User: The target is a GIY-YIG domain-containing protein from Bacteria, and the binder is a nanobody. Residues are numbered sequentially along each chain, not by an antibody scheme.
Target sequence: METLYYVYVLRSLKDGMNYTGYTQNLKLRFEQHTKGKVESTKNRRPLVLIYFEGCLNQQDATHREKYLKTHYGKMYLKNRLKHWHDESSNLI
Starting design: QVQLVETGGGLVQAGGSLRLSCAASGNTALINIMGWYRQAPGKQRELVAAIDYDGDANYADSVQGRFTISRDNAKNAVYLQMNSLTPEDTAVYFCNAIAEDPATGLVIGNYWGQGTQVTVSS

The predicted pose of the binder on its target:
């Protein structure tokens, strides 16, 4: 059975800023965030999941996570999600 | 796909209370988060309160302890009890609903009502 490694992006509905992380279990990790179990985001709830990528190697996932946290990675993500954001009415 | 209808806005004196209601209709099966946002003239829309399907609520700091959000999952409705109102609470209040993919949690829908005016006179 293949293990997927996820890089994910949350949007805070409280402050309008993103959070990027990685996990092997996307649904469990997202639930941890929404239930206030993650210190770095507990005061930024509610959080919504707006993007994720999966790959087959953990080092590729963590390298991608680091890239998405850079200025260029944030620009990439903004352009990648442009139409979704424009068509879905703005999240805060 | 999803329609949200707000009721309960109006004019109230400072120190008074109002209760807002919002009912969702249409393709409501995957709605998880419902909430209230507000926008005063010349300001950006800001979160007031949100509640998920399990009843976990989150509030803006400015309303904590004065406002209470609640939810009736059977009716697909959300309510905002607003107590101890001040003129700074004057705004258009918008209902919001967010649908999520059940397998991943990914946002798949983001819906807004038309808004209801709340005016708090001094």
């Amino acid at each position: 059975m293949e293990t997927l490694y996820y890089v994910y992006v949350l949007r805070s509905l409280k402050d309008g800023m993103n959070y990027t992380g990685y996990t092997q279990n996307l649904k469990l990790r997202f639930e941890q965030h929404t239930k206030g179990k993650v210190e770095s985001t507990k005061n930024r709830r509610p959080l919504v999941l707006i993007y994720f990528e999966g790959c087959l190697n953990q080092q590729d996932a963590t390298h991608r996570e680091k890239y998405l946290k850079t200025h260029y990675g944030k620009m990439y993500l903004k352009n990648r999600l442009k139409h979704w954001h424009d068509e879905s009415s703005n999240l805060i | 796909q999803v329609q949200l209808v707000e009721t309960g806005g109006g004019l109230v004196q400072a120190g008074g209370s109002l209760r807002l209601s919002c009912a969702a209709s249409g393709n409501t099966a995957l709605i998880n988060i419902m909430g209230w946002y507000r926008q005063a003239p010349g300001k950006q829309r800001e979160l007031v309160a949100a509640i998920d399907y399990d009843g976990d609520a989150n509030y803006a700091d400015s309303v904590q302890g004065r406002f209470t959000i609640s939810r009736d999952n059977a009716k697909n409705a959300v309510y905002l009890q607003m107590n101890s109102l001040t003129p700074e609470d004057t705004a258009v209040y918008f209902c919001n609903a967010i649908a999520e993919d059940p397998a991943t949690g990914l946002v798949i829908g983001n819906y807004w009502g038309q808004g209801t005016q709340v005016t708090v006179s001094s």
How does the starting design sit?

Model: Its third loop, CDR3, does much of the work. The binder's L106 and V107 lie against the target strand L47 to F52, and V107 also pairs backbone to backbone with the target's L49. In CDR2, D52, D54 and D56 form salt bridges with the target's K35, while N58 rests on R45. Near the end of CDR3, N110 reaches the target's S88 and L91. All of this is modelled: the structures are computed, and each verdict on binding comes from a calculated estimate, not an experiment.

User: Round 1 makes one substitution in CDR3, N110Q. What happens?

Model: It is predicted to be neutral, so the starting design remains the working design. The N110 side chain hydrogen-bonds to the backbone of the target's S88 and touches L91; Q110 keeps only a faint contact with S88. Those contacts probably contribute little here.

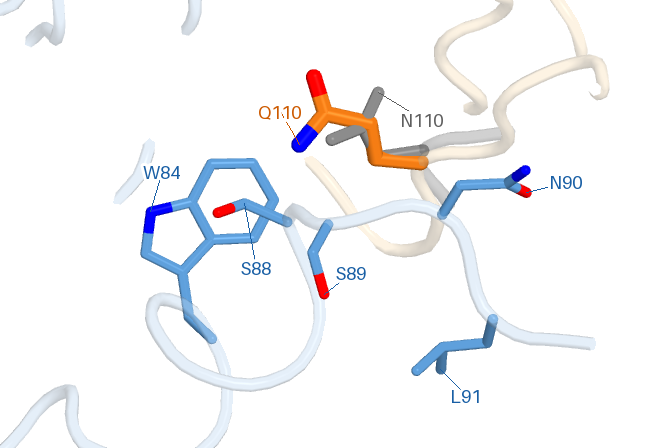
Close-up of N110Q, with the old side chain gray, the new one orange and the target's W84, S88, S89, N90 and L91 blue. These views use one predicted model apiece and draw its polar contacts as dashes; the description keeps to bonds found in a majority of the models.

User: Round 2 tries A103G, also in CDR3. Does it matter?

Model: A103G is predicted to be harmless but no gain, and it is not carried forward. Both A103 and G103 only graze the target's K27. Removing one small methyl group from such a sparse spot plausibly changes little.

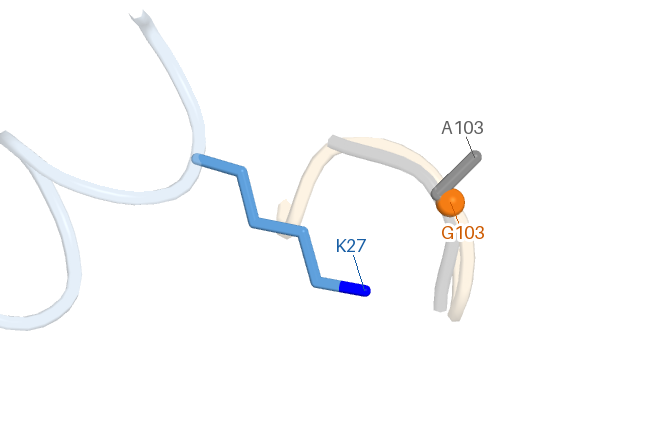
Close-up of A103G beside the target's K27.

User: In round 3 the substitution is G105M, near the tip of CDR3. How does it fare?

Model: This one is predicted to be helpful, and G105M joins the working design. G105 has no side chain and merely brushes the target's F30 and L49. M105 lies against L26, K27 and F30, even as a few contacts elsewhere are lost, including Y37 with I92. The likely reason is that a long nonpolar side chain suits this largely greasy helix surface.

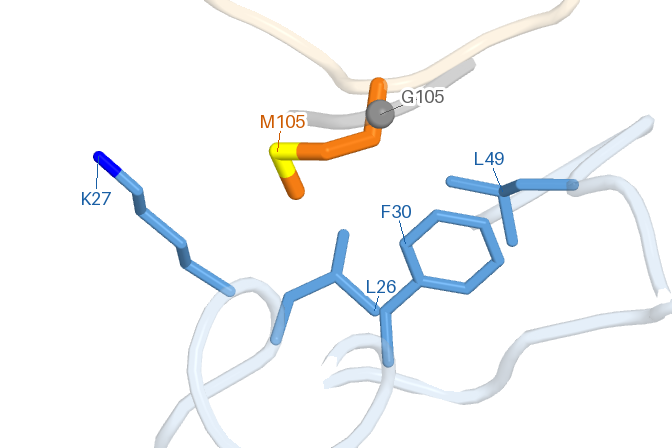
Close-up of G105M with the target's L26, K27, F30 and L49.

User: Round 4 is Y59F, at the edge of CDR2. What does losing that hydroxyl do?

Model: Nothing much: the change is predicted to be neutral, and the working design stays as it is. Tyrosine and phenylalanine alike come only marginally near the target's K14, so the hydroxyl seems to have no important partner.

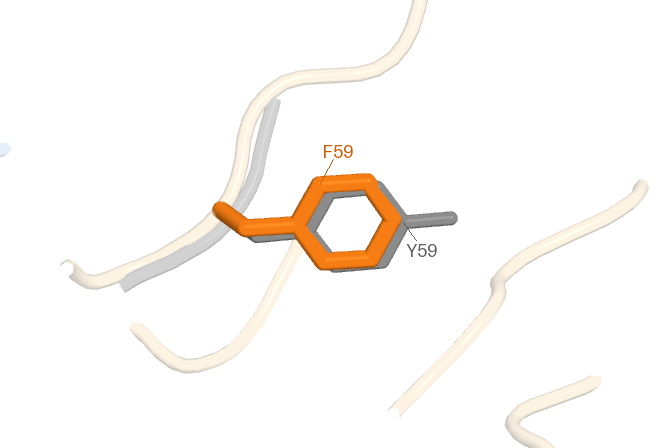
Close-up of Y59F, where no target residue is close enough to be drawn.

User: Round 5 combines Y59L, E100P, V107I and N110M. Does the set work?

Model: Together they are predicted to be harmful, so none is kept. P100 loses E100's slight contact with the target's F30. I107 still touches V48 and pairs with L49's backbone, but no longer meets W84. M110 rests on I92 as N110 does, and L59 stays peripheral. The lost contacts may contribute, but the round cannot say which substitution is to blame.

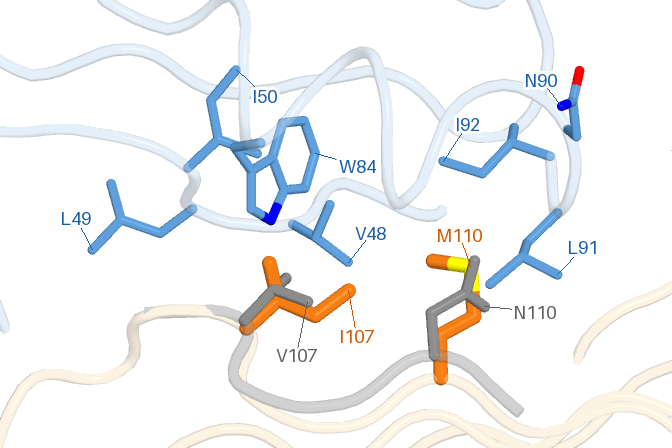
Close-up of V107I and N110M with the target's V48, L49, I50, W84, N90, L91 and I92.

User: Round 6 changes CDR2 and CDR3 at once: D52Y, D54Y, N58I and N110A. What now?

Model: The set is predicted to be helpful, and all of it enters the working design. The salt bridges from D52, D54 and D56 to the target's K35 disappear. In their place, Y52 lies on T34 and P46, and its side chain hydrogen-bonds to L47's backbone. I58 keeps N58's neighbors, R45 and P46, while Y54 touches nothing steadily. A110 bonds through its own backbone to N90, and the binder's I33 now meets P46. Nonpolar and aromatic contact may outweigh the lost charge pairs, though no single substitution can take the credit.

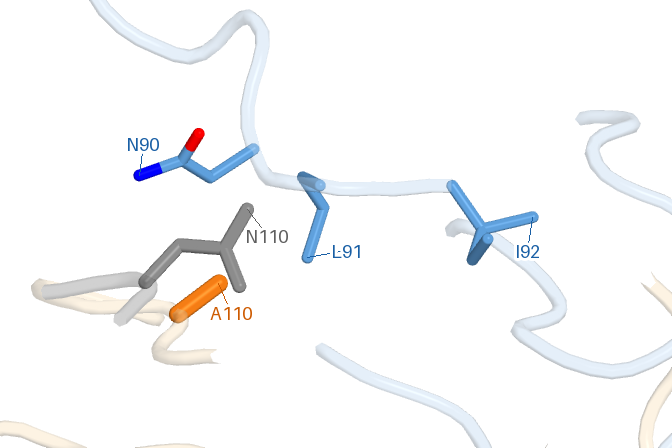
Close-up of N110A with the target's N90, L91 and I92.

User: Round 7 takes that new CDR2 isoleucine away with I58G. Is it needed?

Model: It appears so: I58G is predicted to be harmful and is dropped. I58 covers the target's R45 and P46, whereas G58 has only a trace of contact with R45. New contacts, such as Y52 with R45 and D56 with K35, don't make up for it. The missing nonpolar side chain is the likely cause.

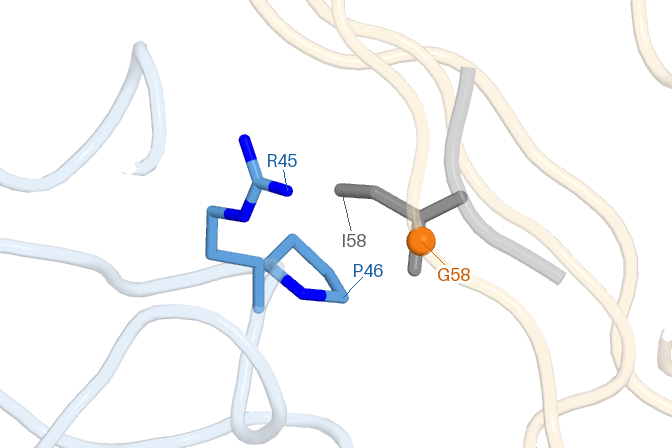
Close-up of I58G with the target's R45 and P46.

User: Round 8 is I33L, in CDR1. Does the branching matter?

Model: Apparently not, since I33L is predicted to be harmless, with no gain to carry forward. Both side chains rest on the target's P46. Y37 loses its hydrogen bond to L13's backbone, but leucine is as nonpolar as isoleucine and much the same size, which probably explains the tie.

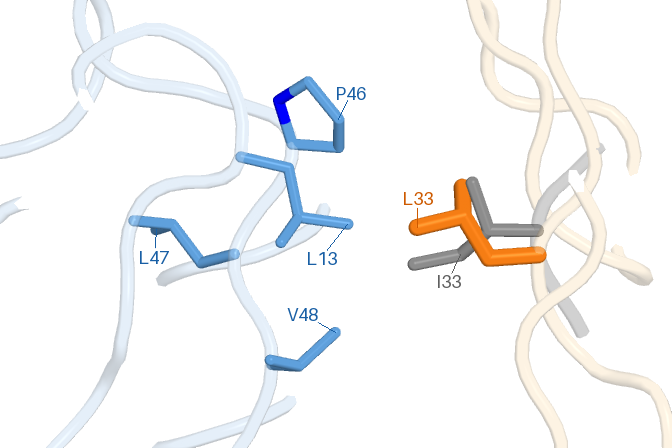
Close-up of I33L with the target's L13, P46, L47 and V48.

User: Round 9 brings Y54S, I58Y, M105E and A110Y. How do they do?

Model: Very badly: the combination is predicted to be strongly harmful, and the working design is unchanged. E105 keeps F30 but loses the target's L26 and K27. Y110 gives up N90 and L91 for S88. Y58 retains R45 and P46 and adds a hydrogen bond to T34's backbone, while S54 touches nothing steadily. The whole binder also shifts. An acid in a mostly nonpolar site is a plausible contributor, but the effects aren't separated.

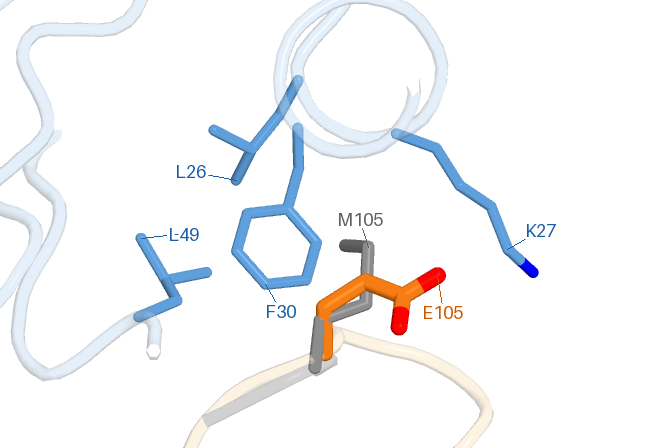
Close-up of M105E with the target's L26, K27, F30 and L49.

User: Round 10 tests position 54 alone, with Y54N in CDR2. Any effect?

Model: Y54N is predicted to be neutral and isn't adopted. Neither residue has a steady partner on the target, which fits the result. Y52 does lose P46 and its bond to L47's backbone in this model, and the contacts don't explain why that costs nothing.

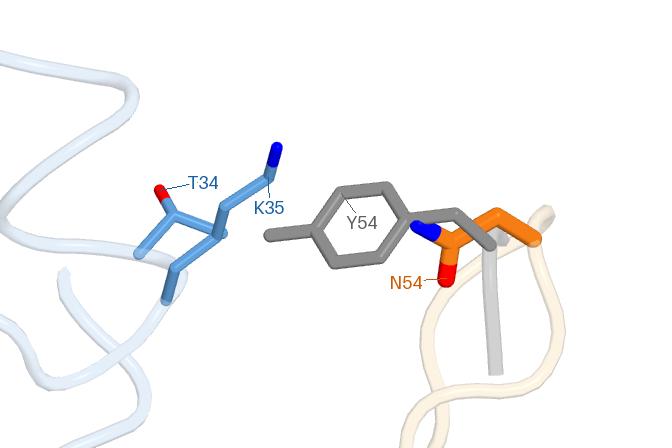
Close-up of Y54N with the target's T34 and K35.

User: Round 11 is I58W, a much larger side chain in CDR2. Does more surface help?

Model: No, it is predicted to be very harmful, so I58 stays. W58 actually gains contacts: it touches the target's K14 as well as R45 and P46, and hydrogen-bonds to R45's backbone. Yet I33 loses P46, and Y37 loses both L13 and I92. Tryptophan's bulk may disturb the surrounding fit.

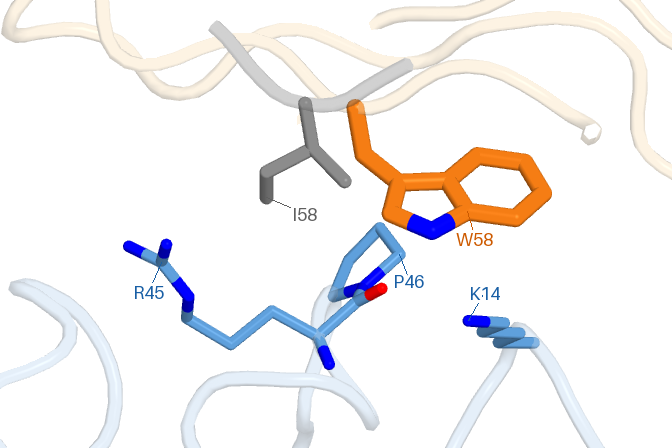
Close-up of I58W with the target's K14, R45 and P46.

User: Round 12 sets Y54F, I58F, I98M and T104V together. What is the verdict?

Model: As a group they are predicted to be very harmful, and none is retained. The local contacts look sound: F54 gains the target's T34 and K35, F58 keeps R45 and P46, M98 keeps L13, and V104 keeps F52. Y37 loses its bond to L13's backbone and A110 its contact with N90, but these changes don't clearly explain so large a drop.

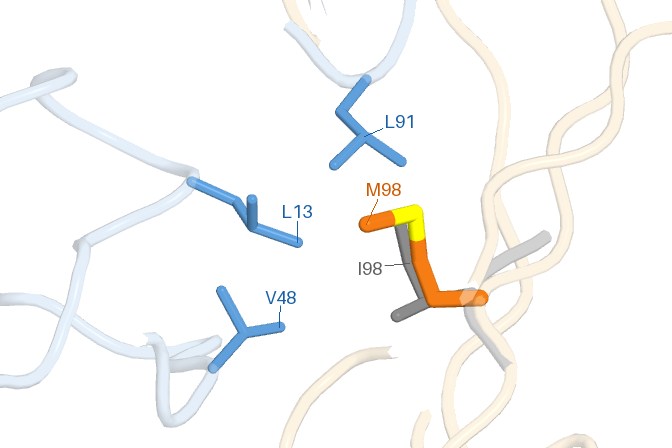
Close-up of I98M with the target's L13, V48 and L91.

User: Round 13 offers Y52F, I58T, M105V and L106M. Are these gentle swaps tolerated?

Model: They aren't; the set is predicted to be severely harmful and is left out. F52 still meets the target's T34 and P46 but, lacking the hydroxyl, loses the bond to L47's backbone. V105, shorter than methionine, loses L26. T58 and M106 keep their neighbors. Those losses may matter, though the round can't rank them.

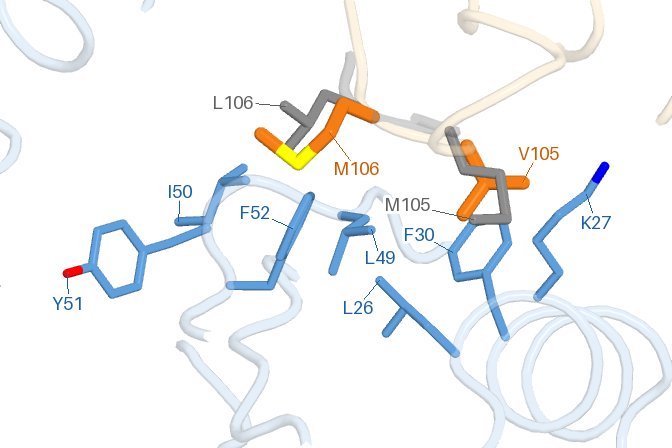
Close-up of L106M and M105V with the target's L26, K27, F30, L49, I50, Y51 and F52.

User: Round 14 has I33V, Y54F, T104L and L106F. How does it turn out?

Model: The prediction is again strongly harmful, and the working design holds. F106 retains only a weak contact with L49, where L106 also covers the target's I50, Y51 and F52. L104 loses F52, and V107's backbone pairing with L49 disappears. V33 keeps P46, and F54 gains T34 and K35. Phenylalanine's different size and shape may not fit at 106, but the substitutions came together.

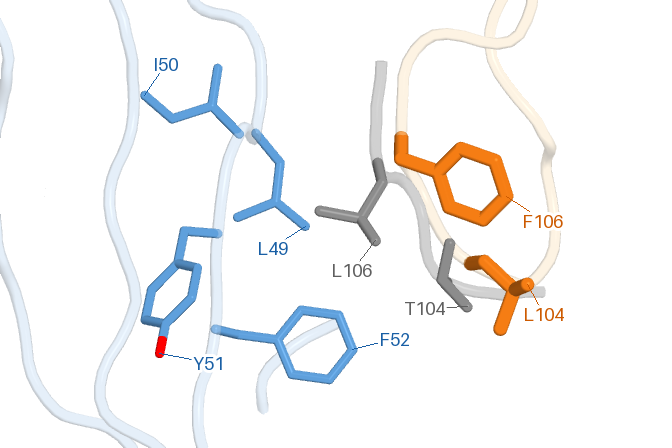
Close-up of L106F and T104L with the target's L49, I50, Y51 and F52.

User: Round 15 is a single CDR1 substitution, I33K. Can a charge sit there?

Model: I33K is predicted to be very harmful, so isoleucine remains. I33 rests on the target's P46, but with K33 the model finds no reliable placement, leaving no new contacts to read. A charged side chain probably suits this nonpolar contact poorly.

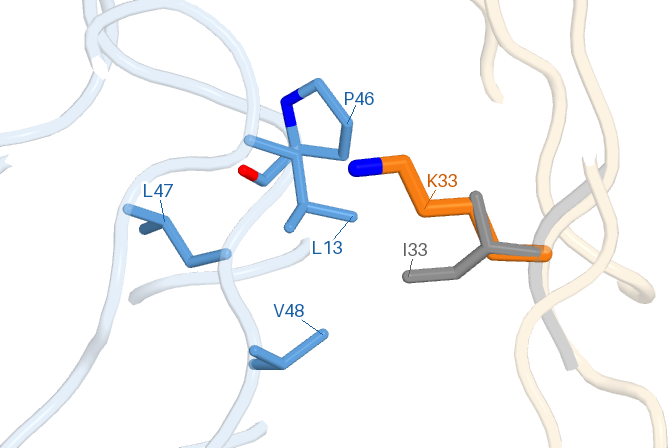
I33K laid onto the earlier design's pose, with the target's L13, P46, L47 and V48.

User: Round 16 combines Y52W, I58T, E100Q and L106E. What follows?

Model: This set is predicted to be very harmful and is not carried forward. The model can't place the binder reliably, so the new contacts are unknown. In the working design, L106 lies among the target's L49, I50, Y51 and F52; an acid there is a likely problem, but not an isolated one.

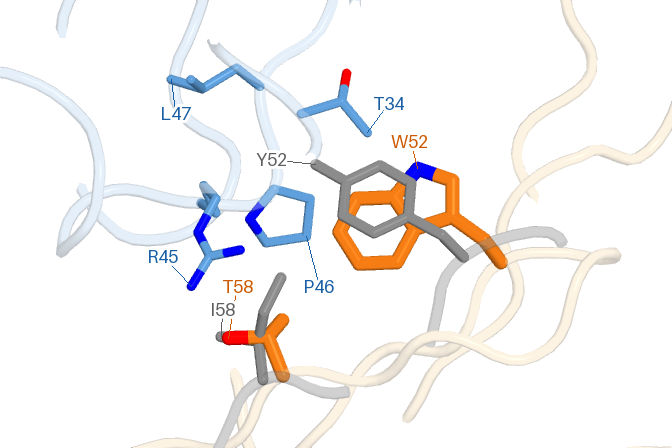
Close-up of Y52W and I58T with the target's T34, R45, P46 and L47.

User: Round 17 uses Y52D, Y54D, E100S and A110N, restoring acids in CDR2. Do the salt bridges pay off?

Model: Not by this estimate: the set is predicted to be harmful and is rejected. D52, D54 and D56 do form salt bridges with the target's K35. However, Y52's contacts with T34, P46 and L47 are gone, S100 loses F30, and N110 only skims L91. Charge pairing seems not to repay the combined losses.

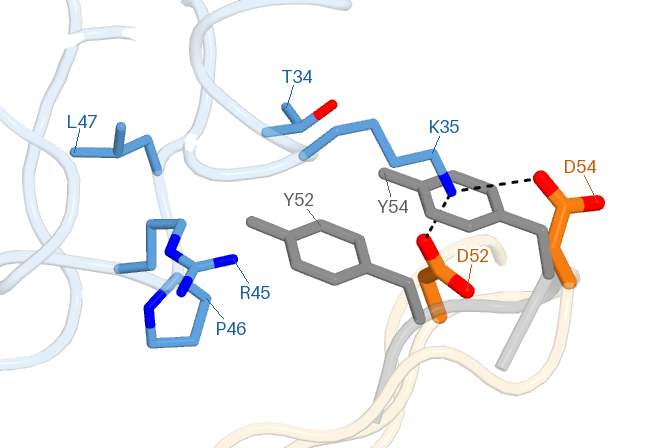
Close-up of Y52D and Y54D with the target's T34, K35, R45, P46 and L47.

User: Round 18 puts the opposite charge in CDR1, I33E. Is that any different?

Model: I33E is also predicted to be very harmful, and I33 stays. Once more the model gives no dependable placement, so the contact with P46 can't be counted on. Since lysine and glutamate both fail here, charge itself, rather than its sign, is the likelier problem.

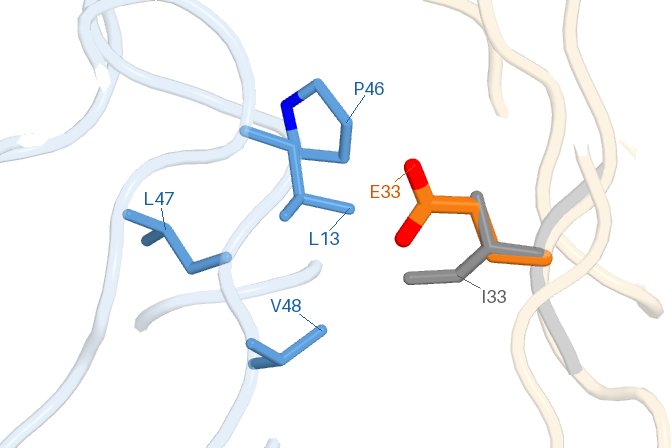
I33E laid onto the earlier design's pose, with the target's L13, P46, L47 and V48.

User: Which design is best overall?

Model: The one from round 6, carrying D52Y, D54Y, N58I, G105M and N110A. It is predicted to bind far better than the starting design, with a confidently modelled interface, though whether it really binds is unknown.
Final design: QVQLVETGGGLVQAGGSLRLSCAASGNTALINIMGWYRQAPGKQRELVAAIYYYGDAIYADSVQGRFTISRDNAKNAVYLQMNSLTPEDTAVYFCNAIAEDPATMLVIGAYWGQGTQVTVSS

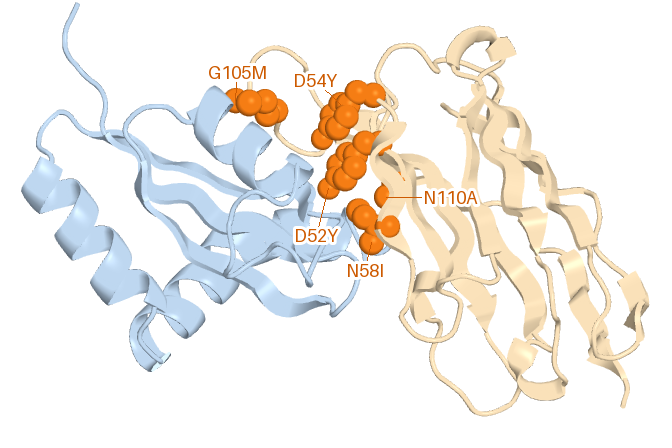
The whole final complex, with the target pale blue, the binder pale orange and the side chains that differ from the start as orange spheres.

User: So what does this target want from a binder?

Model: The predictions favor a nonpolar CDR3 laid along the target strand L47 to F52. L106 covers that strand and V107 pairs with L49's backbone; methionine, phenylalanine and glutamate at 106 all appear in harmful sets, though never alone. At 105, a long nonpolar side chain suits L26, K27 and F30: methionine helps by itself, while valine and glutamate occur only in harmful combinations.

Around P46, the predictions favor medium-sized nonpolar side chains. Position 33 accepts isoleucine or leucine but neither lysine nor glutamate. At 58, isoleucine does better than glycine, which is too small, or tryptophan, which is probably too large. Y52 adds aromatic contact and a hydrogen bond to L47's backbone, but its benefit was never isolated.

Positions 54, 59 and 103 tolerate the single changes tried, so they offer little leverage. A110 sits well beside N90 and L91, though it arrived with other substitutions. What to avoid is charge at 33, probably acids at 105 and 106, and reliance on salt bridges to K35 at the expense of contact with P46.